# Fitting an antibody to the strands of a RidA protein

An exposed set of β-strands poses an awkward chemical problem. Greasy and charged side chains stand next to each other, and a binder has to cover the former without leaving the latter stripped of both water and partners. Our site was such a surface, with its adjoining loops, on a RidA family protein from Epibacterium ulvae.

The target sequence: MKISRQQIVAYVSVRFSGGSSGEQTEAVLQIMKQALEGAGSSMEKVVKVTIYVTDAAHFGPVNEVYERYLSALYPVRSLIAVDAWPLPFDVEIDCIAEV

The starting antibody Fv: VH: DVQLQESGPSLVKPSQTLSLTCSVTGDSITRQLWSWIRKFPGNRLEYMGYVFSEGIPYYNPSLKSRISITRDTSKNQYYLDLNSVTTEDTATYYCANYDLDYWGQGTLVTVSA VL: DIVLTQSPATLSVTPGNSVSLSCRASQSVGFKLHWYQQKSHESPRLLIKYASYRESGIPSRFRGRGRGTRFRLSINSVETEDFGMYFCQQSNGRHLTFGGGTKLEIK

The two are predicted to dock like this:
């Protein structure tokens, strides 16, 4: 019999409208940080990040901001361009974190 | 180029533990999250759970008391253990990454007396 | 759990004709809805991710549409290699779920 380890996992999805894609990313990451802390987690406990952009041209500016927040933590990352999404934002970030 | 391959017994008796191995080649298992999925007779798919790079799992609540997903980074493998099986656990079992864009070939496990 | 309901359960088509498959979610999944093909004795194959984005190597005859709770997969001019099962899958949360599938078969 193997003993399984049980863990609470937080899923957080954040978007922000207004400003450049870099400014949106800054706002999204700050909101995500606050949401994780409110759920008993932290940015250091993030294990996977998925970044959605409305245009691949946003990858550069988004990456520049992202690296300031998360590069030293090395979560698994996916970066996805979605061109059929009719939302008033250019960036959405989802994360999975342990609690 | 990531490849996944399931291995383990094809026949398990009721009340026993179903144990499967997924061998990953082409990347380190520490670089992604890794899943187990099963397909029942009748083509219903069920997401079973995943394991983080640190070995911390998430389980489908319907399986929580019976399932264990673990990993061994030195062998580049991760594992499924499903306890106290019944004939209702007869299915084709797949390993896959969390994003479900890489799948193993699948292995049929039959639970039968 | 987010329940995905696919319709029809079975769709019979003559090669060369076009089809549309439906996936309906019990609550909004935004754009986080994905489509898979599974042929007999094969693993599922990702076709469309995030409602409308074709995976690399997928023919342009496959098109995904939708948002929120209603999604469709279109296959224009069905080819013989397209017959098999089609599943939708959502990733809007920590627990991933699949639809019940649509079988595409030759008429």
């Amino acid at each position: 019999m193997k003993i399984s380890r049980q863990q609470i996992v937080a899923y957080v999805s954040v978007r922000f409208s207004g400003g450049s894609s870099g400014e949106q990313t800054e706002a999204v990451l700050q909101i995500m940080k606050q949401a994780l802390e409110g759920a008993g987690s932290s940015m250091e406990k993030v294990v996977k990040v998925t970044i959605y952009v409305t245009d691949a041209a946003h990858f550069g500016p988004v990456n520049e901001v992202y690296e300031r927040y998360l590069s030293a933590l090395y979560p698994v990352r996916s970066l996805i361009a979605v061109d059929a999404w009719p939302l008033p934002f250019d960036v959405e970030i989802d994360c999975i974190a342990e609690v | 180029d990531v490849q996944l391959q399931e291995s383990g017994p094809s026949l398990v008796k009721p009340s026993q533990t179903l144990s499967l191995t997924c061998s990953v080649t082409g990347d380190s298992i520490t670089r992604q999250l890794w899943s187990w999925i099963r397909k029942f007779p009748g083509n219903r798919l069920e997401y079973m759970g995943y394991v983080f790079s640190e070995g911390i799992p998430y389980y489908n609540p319907s399986l929580k008391s019976r399932i264990s997903i673990t990993r061994d980074t030195s062998k580049n493998q991760y594992y499924l253990d499903l306890n106290s099986v019944t004939t209702e656990d007869t299915a084709t079992y797949y390993c896959a990454n969390y994003d479900l864009d890489y799948w193993g070939q699948g292995t049929l496990v039959t639970v039968s007396a | 759990d987010i329940v995905l309901t696919q319709s029809p359960a079975t769709l019979s088509v003559t090669p060369g004709n076009s089809v549309s498959l439906s996936c309906r979610a019990s609550q909004s999944v935004g754009f986080k809805l994905h489509w898979y093909q599974q042929k007999s004795h094969e693993s599922p194959r990702l076709l469309i991710k995030y409602a409308s984005y074709r995976e690399s190597g997928i023919p342009s005859r496959f098109r995904g549409r939708g948002r929120g709770t209603r999604f469709r997969l279109s296959i224009n001019s069905v080819e013989t290699e397209d017959f098999g099962m089609y599943f939708c899958q959502q990733s809007n949360g920590r627990h991933l779920t699949f639809g019940g599938g649509t079988k595409l078969e030759i008429k």

Residues are numbered sequentially along each chain, with no antibody numbering scheme. Those marked heavy or light belong to the antibody, and the rest to the target. Every structure and binding effect here is a presumably reasonable guess from a model, and none was measured. A script made each mutant from the best design so far, which we will call the template.

## 1. Light N92F

Light N92, in CDR-L3, only grazed Y11. Phenylalanine there gave a large predicted loss, and the model could no longer place the antibody with confidence. Perhaps the ring was too bulky for a spot so near the target's strands, though no reliable structure could confirm that. The template stayed.

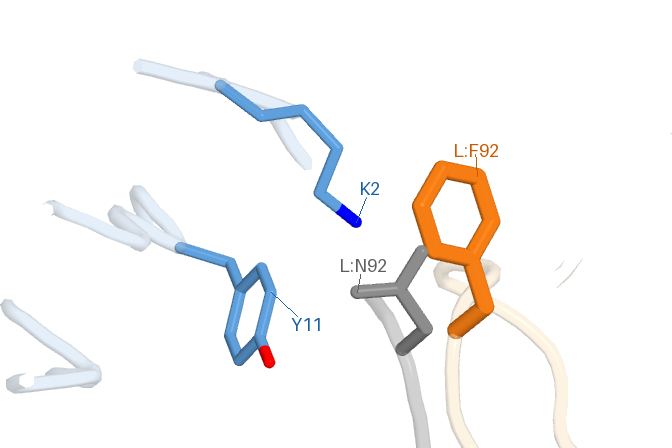
Light N92F near target K2 and Y11, with the old side chain gray, the new one orange and target residues blue. Only one of the repeated predictions is pictured each time, with dashes for its possible hydrogen bonds; only those that persist from model to model count as bonds in the text.

## 2. Heavy I56D + light K32Y + light S91H

Heavy I56 rested against E98, and light S91 brushed Y11. Light K32, in CDR-L1, hydrogen-bonded to Y11 and S13, lay against Y52, and formed salt bridges with E92 and D94.

The combination was computed to be strongly unfavorable and was dropped. No dependable pose emerged. Tyrosine could not replace lysine's charge, and the new aspartate may have repelled E98, but the mutations were not tested separately.

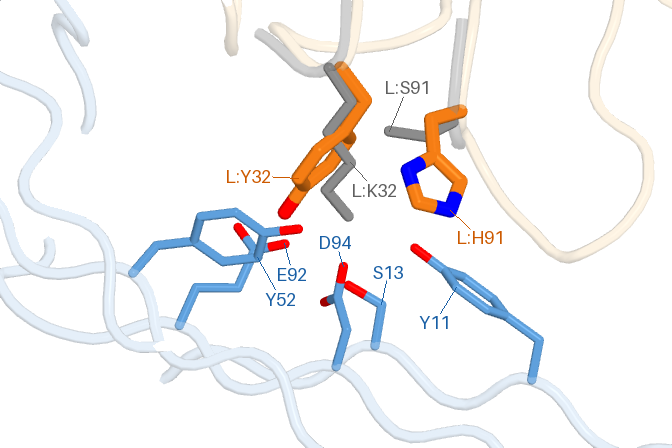
Light K32Y + light S91H, laid onto the template's pose, with target Y11, S13, Y52, E92 and D94.

## 3. Light G30E + light F31R + light S91T

In CDR-L1, light G30 had no lasting contact, while light F31 nestled among Y52, V82, W85 and E92. Light S91 lay at the edge of Y11.

A large predicted loss followed, leaving the template in place and the mutant's pose uncertain. Putting a charge into a mostly hydrophobic patch was a plausible cause, though losing the flexible glycine could also have mattered.

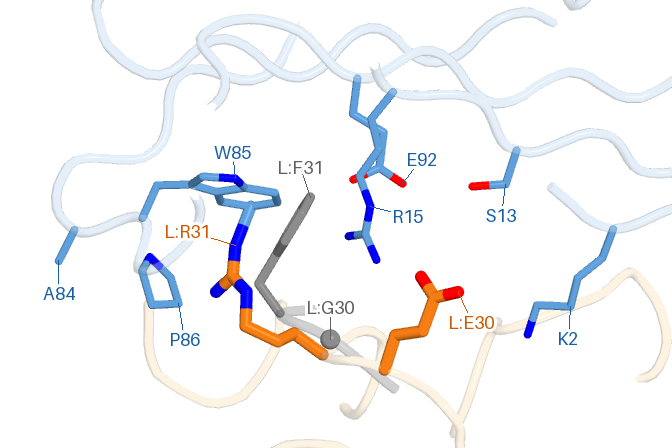
Light F31R + light G30E with target K2, S13, R15, A84, W85, P86 and E92.

## 4. Light Y53N

Light Y53, in CDR-L2, made only glancing contact with A81. Asparagine brought a predicted gain, and this mutant became the template.

The new residue hydrogen-bonded to the backbone of A81 and D83 and settled against D83. Its neighbor, light S52, gained a bond to the A84 backbone, while heavy F52 lost contact with I96. A short amide can both donate and accept hydrogen bonds, so it probably suited this exposed backbone better than a long ring did.

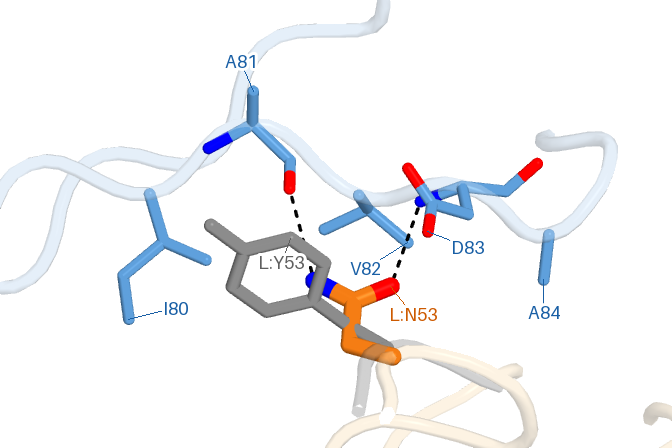
Light Y53N beside target I80, A81, V82, D83 and A84.

## 5. Light F31T + light N53T + light R94E

Light F31 now touched Y52, V82 and E92, and light N53 held the backbone of A81 and D83. Light R94, in CDR-L3, lay across V9 and Y11 and hydrogen-bonded to the V9 backbone.

The model judged this mutant far less favorable and found no convincing pose, so we kept the template. Threonine may have been too small to replace the ring and too short to replace the amide, but the blame could not be apportioned.

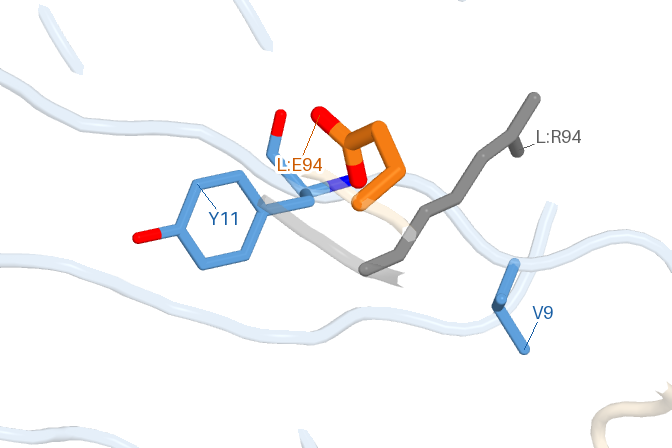
Light R94E, laid onto the template's pose, with target V9 and Y11.

## 6. Heavy Y59S + light F31R + light G93M

Heavy Y59, in CDR-H2, leaned on Q6. Light F31 covered Y52, V82 and E92, and light G93 skimmed Y11.

These mutations were discarded after a large predicted loss, with no trustworthy placement. The recurrence of light F31R made it a suspect, although methionine in place of glycine might equally have crowded CDR-L3.

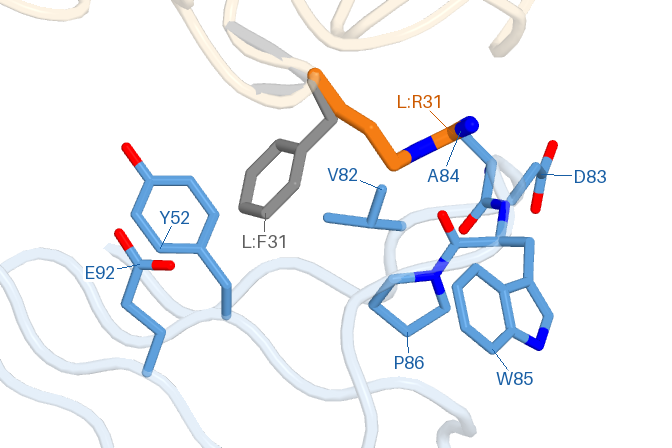
Light F31R, laid onto the template's pose, with target Y52, V82, D83, A84, W85, P86 and E92.

## 7. Light R94I

Light R94 still bonded to the V9 backbone and touched V9 and Y11. Isoleucine was computed to be favorable and joined light Y53N in the template.

It packed against V9 and I96, giving up the hydrogen bond, while the backbone of heavy I56 gained one to E98. Isoleucine suited these nonpolar neighbors, but the benefit may have come chiefly from removing a long, positively charged side chain.

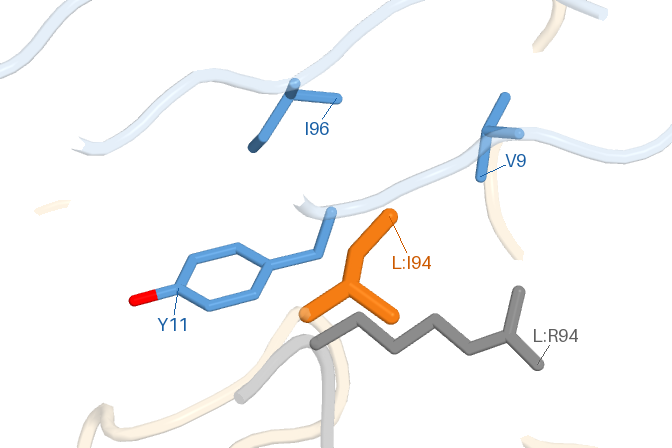
Light R94I with target V9, Y11 and I96.

## 8. Light I94E

Here glutamate replaced the isoleucine that sat against V9 and I96. Predicted binding was essentially unchanged, and isoleucine was retained.

The glutamate scarcely reached V9 and Y11. Light F31 picked up W85 and light Y50 picked up V82, while heavy I56 lost its bond to E98. Hydrophobic packing at light 94 thus seemed dispensable, which supported the idea that arginine had been a poor fit. It also pointed toward the threonines as the trouble in mutant 5.

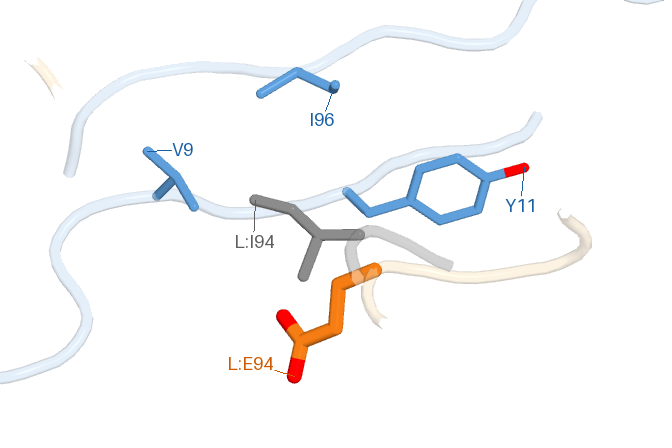
Light I94E with target V9, Y11 and I96.

## 9. Heavy I56Y + heavy Y59N + heavy Y98P

Heavy I56 touched E98 and bonded to it through its backbone, and heavy Y59 now only brushed Q6. Heavy Y98, in CDR-H3, rested on K48 and I96.

The result was a large predicted loss, and nothing was carried forward. The new tyrosine still touched E98 without the bond, and the asparagine met Q6, but proline hardly reached K48 and left I96. Heavy L33 and heavy F52 both lost V76, although heavy R31 gained a bond to the Y74 backbone. Weaker hydrophobic coverage was a likely cost of the set.

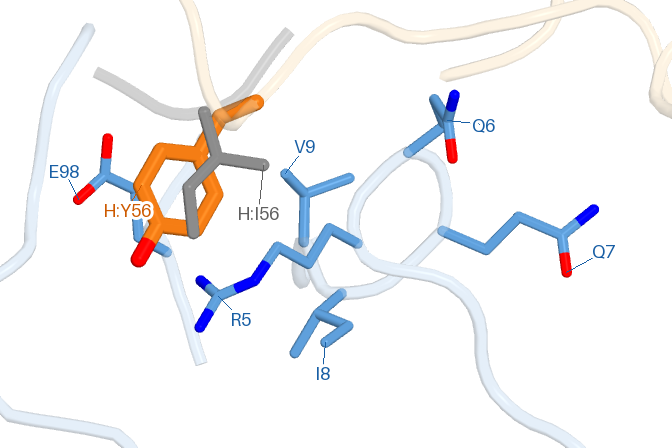
Heavy I56Y with target R5, Q6, Q7, I8, V9 and E98.

## 10. Heavy G55S + heavy Y98F + light F31K

Heavy G55 grazed E98, heavy Y98 covered K48 and I96, and light F31 lay on Y52, V82 and E92. Together the mutations were computed to be highly unfavorable, so the template stood.

Serine made no stable contact, and phenylalanine kept the tyrosine's partners. Lysine, however, abandoned all the old partners of light F31 and touched only W85. Heavy Y58 gained Q7, while the heavy I56 bond to E98 and the light I94 contact with I96 disappeared. Suspicion again fell on losing the ring at light 31, without isolating it.

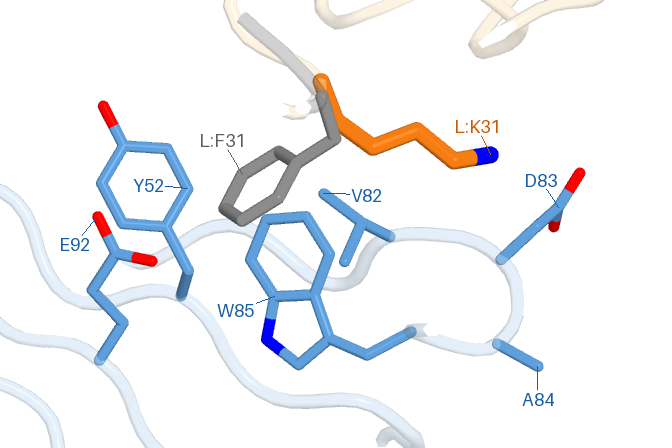
Light F31K with target Y52, V82, D83, A84, W85 and E92.

## 11. Heavy D99W

Heavy D99, in CDR-H3, formed a salt bridge with K48. Tryptophan alone produced a large predicted loss and was rejected.

The indole lay against K48 and T50, and the antibody shifted. Heavy F52 traded V76 for I96, heavy Y98 left I96, and heavy I56 lost its bond to E98. Light F31 and light Y50 gained W85 and V82, respectively. Apparently the added contacts could not pay for wedging in a large ring and depriving K48 of its countercharge.

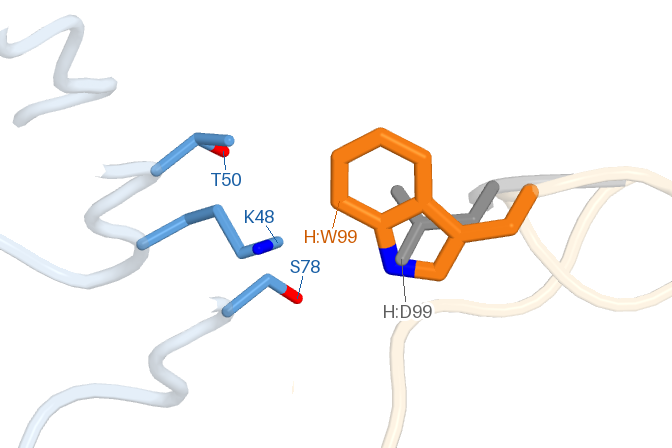
Heavy D99W with target K48, T50 and S78.

## 12. Heavy P57A

Heavy P57, in CDR-H2, had no consistent contact in this template. Alanine was computed to be about neutral and was not adopted here.

It just reached Q7 and V9. The heavy Y59 backbone bonded to Q6, and light I94 moved from I96 to Y11, while heavy F52 lost V76 and heavy I56 lost its bond to E98. These exchanges may simply have balanced out.

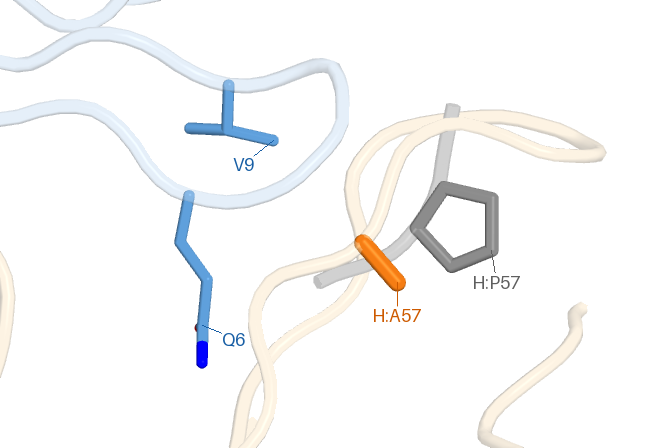
Heavy P57A near target Q6 and V9.

## 13. Heavy Y59L

Heavy Y59 was in marginal contact with Q6. With leucine there was neither a clear predicted gain nor a loss, and tyrosine stayed. The leucine bonded to Q7 through its own backbone, suggesting that the ring contributed little.

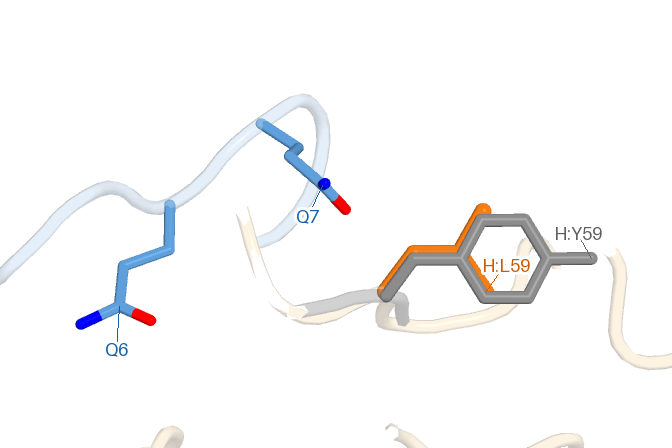
Heavy Y59L with target Q6 and Q7.

## 14. Light S52R

Light S52 hydrogen-bonded to the A84 backbone. Arginine left the prediction about level, so the template was unchanged. It preserved the bond and also lay against D83, but formed no salt bridge. This position seemed tolerant of very different side chains.

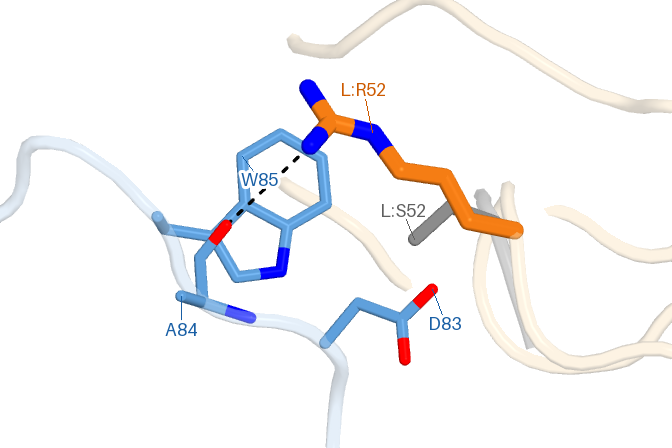
Light S52R with target D83, A84 and W85.

## 15. Heavy P57A + heavy Y58F + light S52G

Heavy P57 had no regular partner, heavy Y58 skimmed V9, and light S52 bonded to the A84 backbone. The combination gave a predicted gain and became the template.

Alanine lightly touched I8 and V9, and phenylalanine settled on Q6. Glycine gave up the hydrogen bond, only brushing D83 and A84. Heavy I56 gained V47 but lost its bond to E98, and light I94 exchanged I96 for Y11. CDR-H2 may have seated better, though the contacts did not clearly explain the gain. Since heavy P57A alone had been neutral, the benefit probably required at least one of its companions.

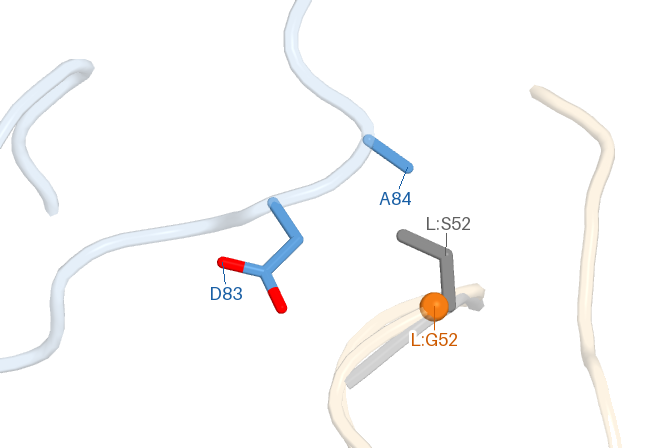
Light S52G beside target D83 and A84.

## What the site favors

That mutant was the best overall, carrying heavy P57A + heavy Y58F + light S52G + light Y53N + light R94I. It was computed to be far more favorable than the start, with a confidently modelled interface.

Its sequence: VH: DVQLQESGPSLVKPSQTLSLTCSVTGDSITRQLWSWIRKFPGNRLEYMGYVFSEGIAFYNPSLKSRISITRDTSKNQYYLDLNSVTTEDTATYYCANYDLDYWGQGTLVTVSA VL: DIVLTQSPATLSVTPGNSVSLSCRASQSVGFKLHWYQQKSHESPRLLIKYAGNRESGIPSRFRGRGRGTRFRLSINSVETEDFGMYFCQQSNGIHLTFGGGTKLEIK

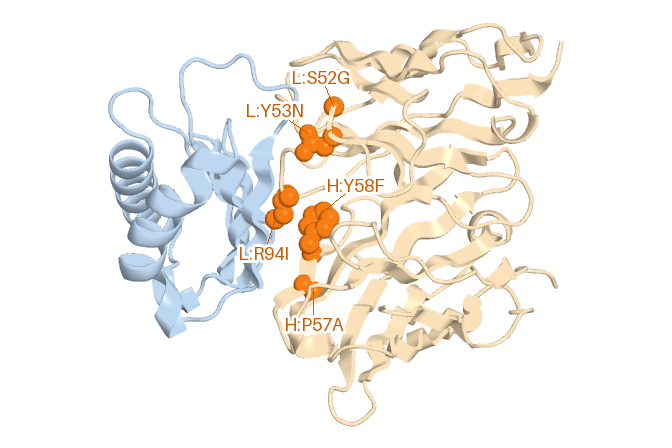
The final complex, with the target pale blue, the antibody pale orange and side chains that differ from the start as orange spheres.

The predictions favor matched charges: aspartate at heavy 99 for K48, and lysine at light 32 for E92 and D94. They also favor an aromatic ring at light 31, against Y52, V82, W85 and L87, although light 31 and light 32 were only ever changed alongside other positions. Heavy L33, heavy F52, heavy Y98 and light Y50 supplied further cover over V47, V76, I80 and I96.

At light 53, the model prefers a short amide that pairs with the backbone of A81 and D83. At light 94, isoleucine or glutamate appears preferable to arginine, while light 52, heavy 57 and heavy 59 allow some latitude. The predictions argue against bulky rings at light 92 or heavy 99, and against combinations that replace light F31 with a charged or small polar residue.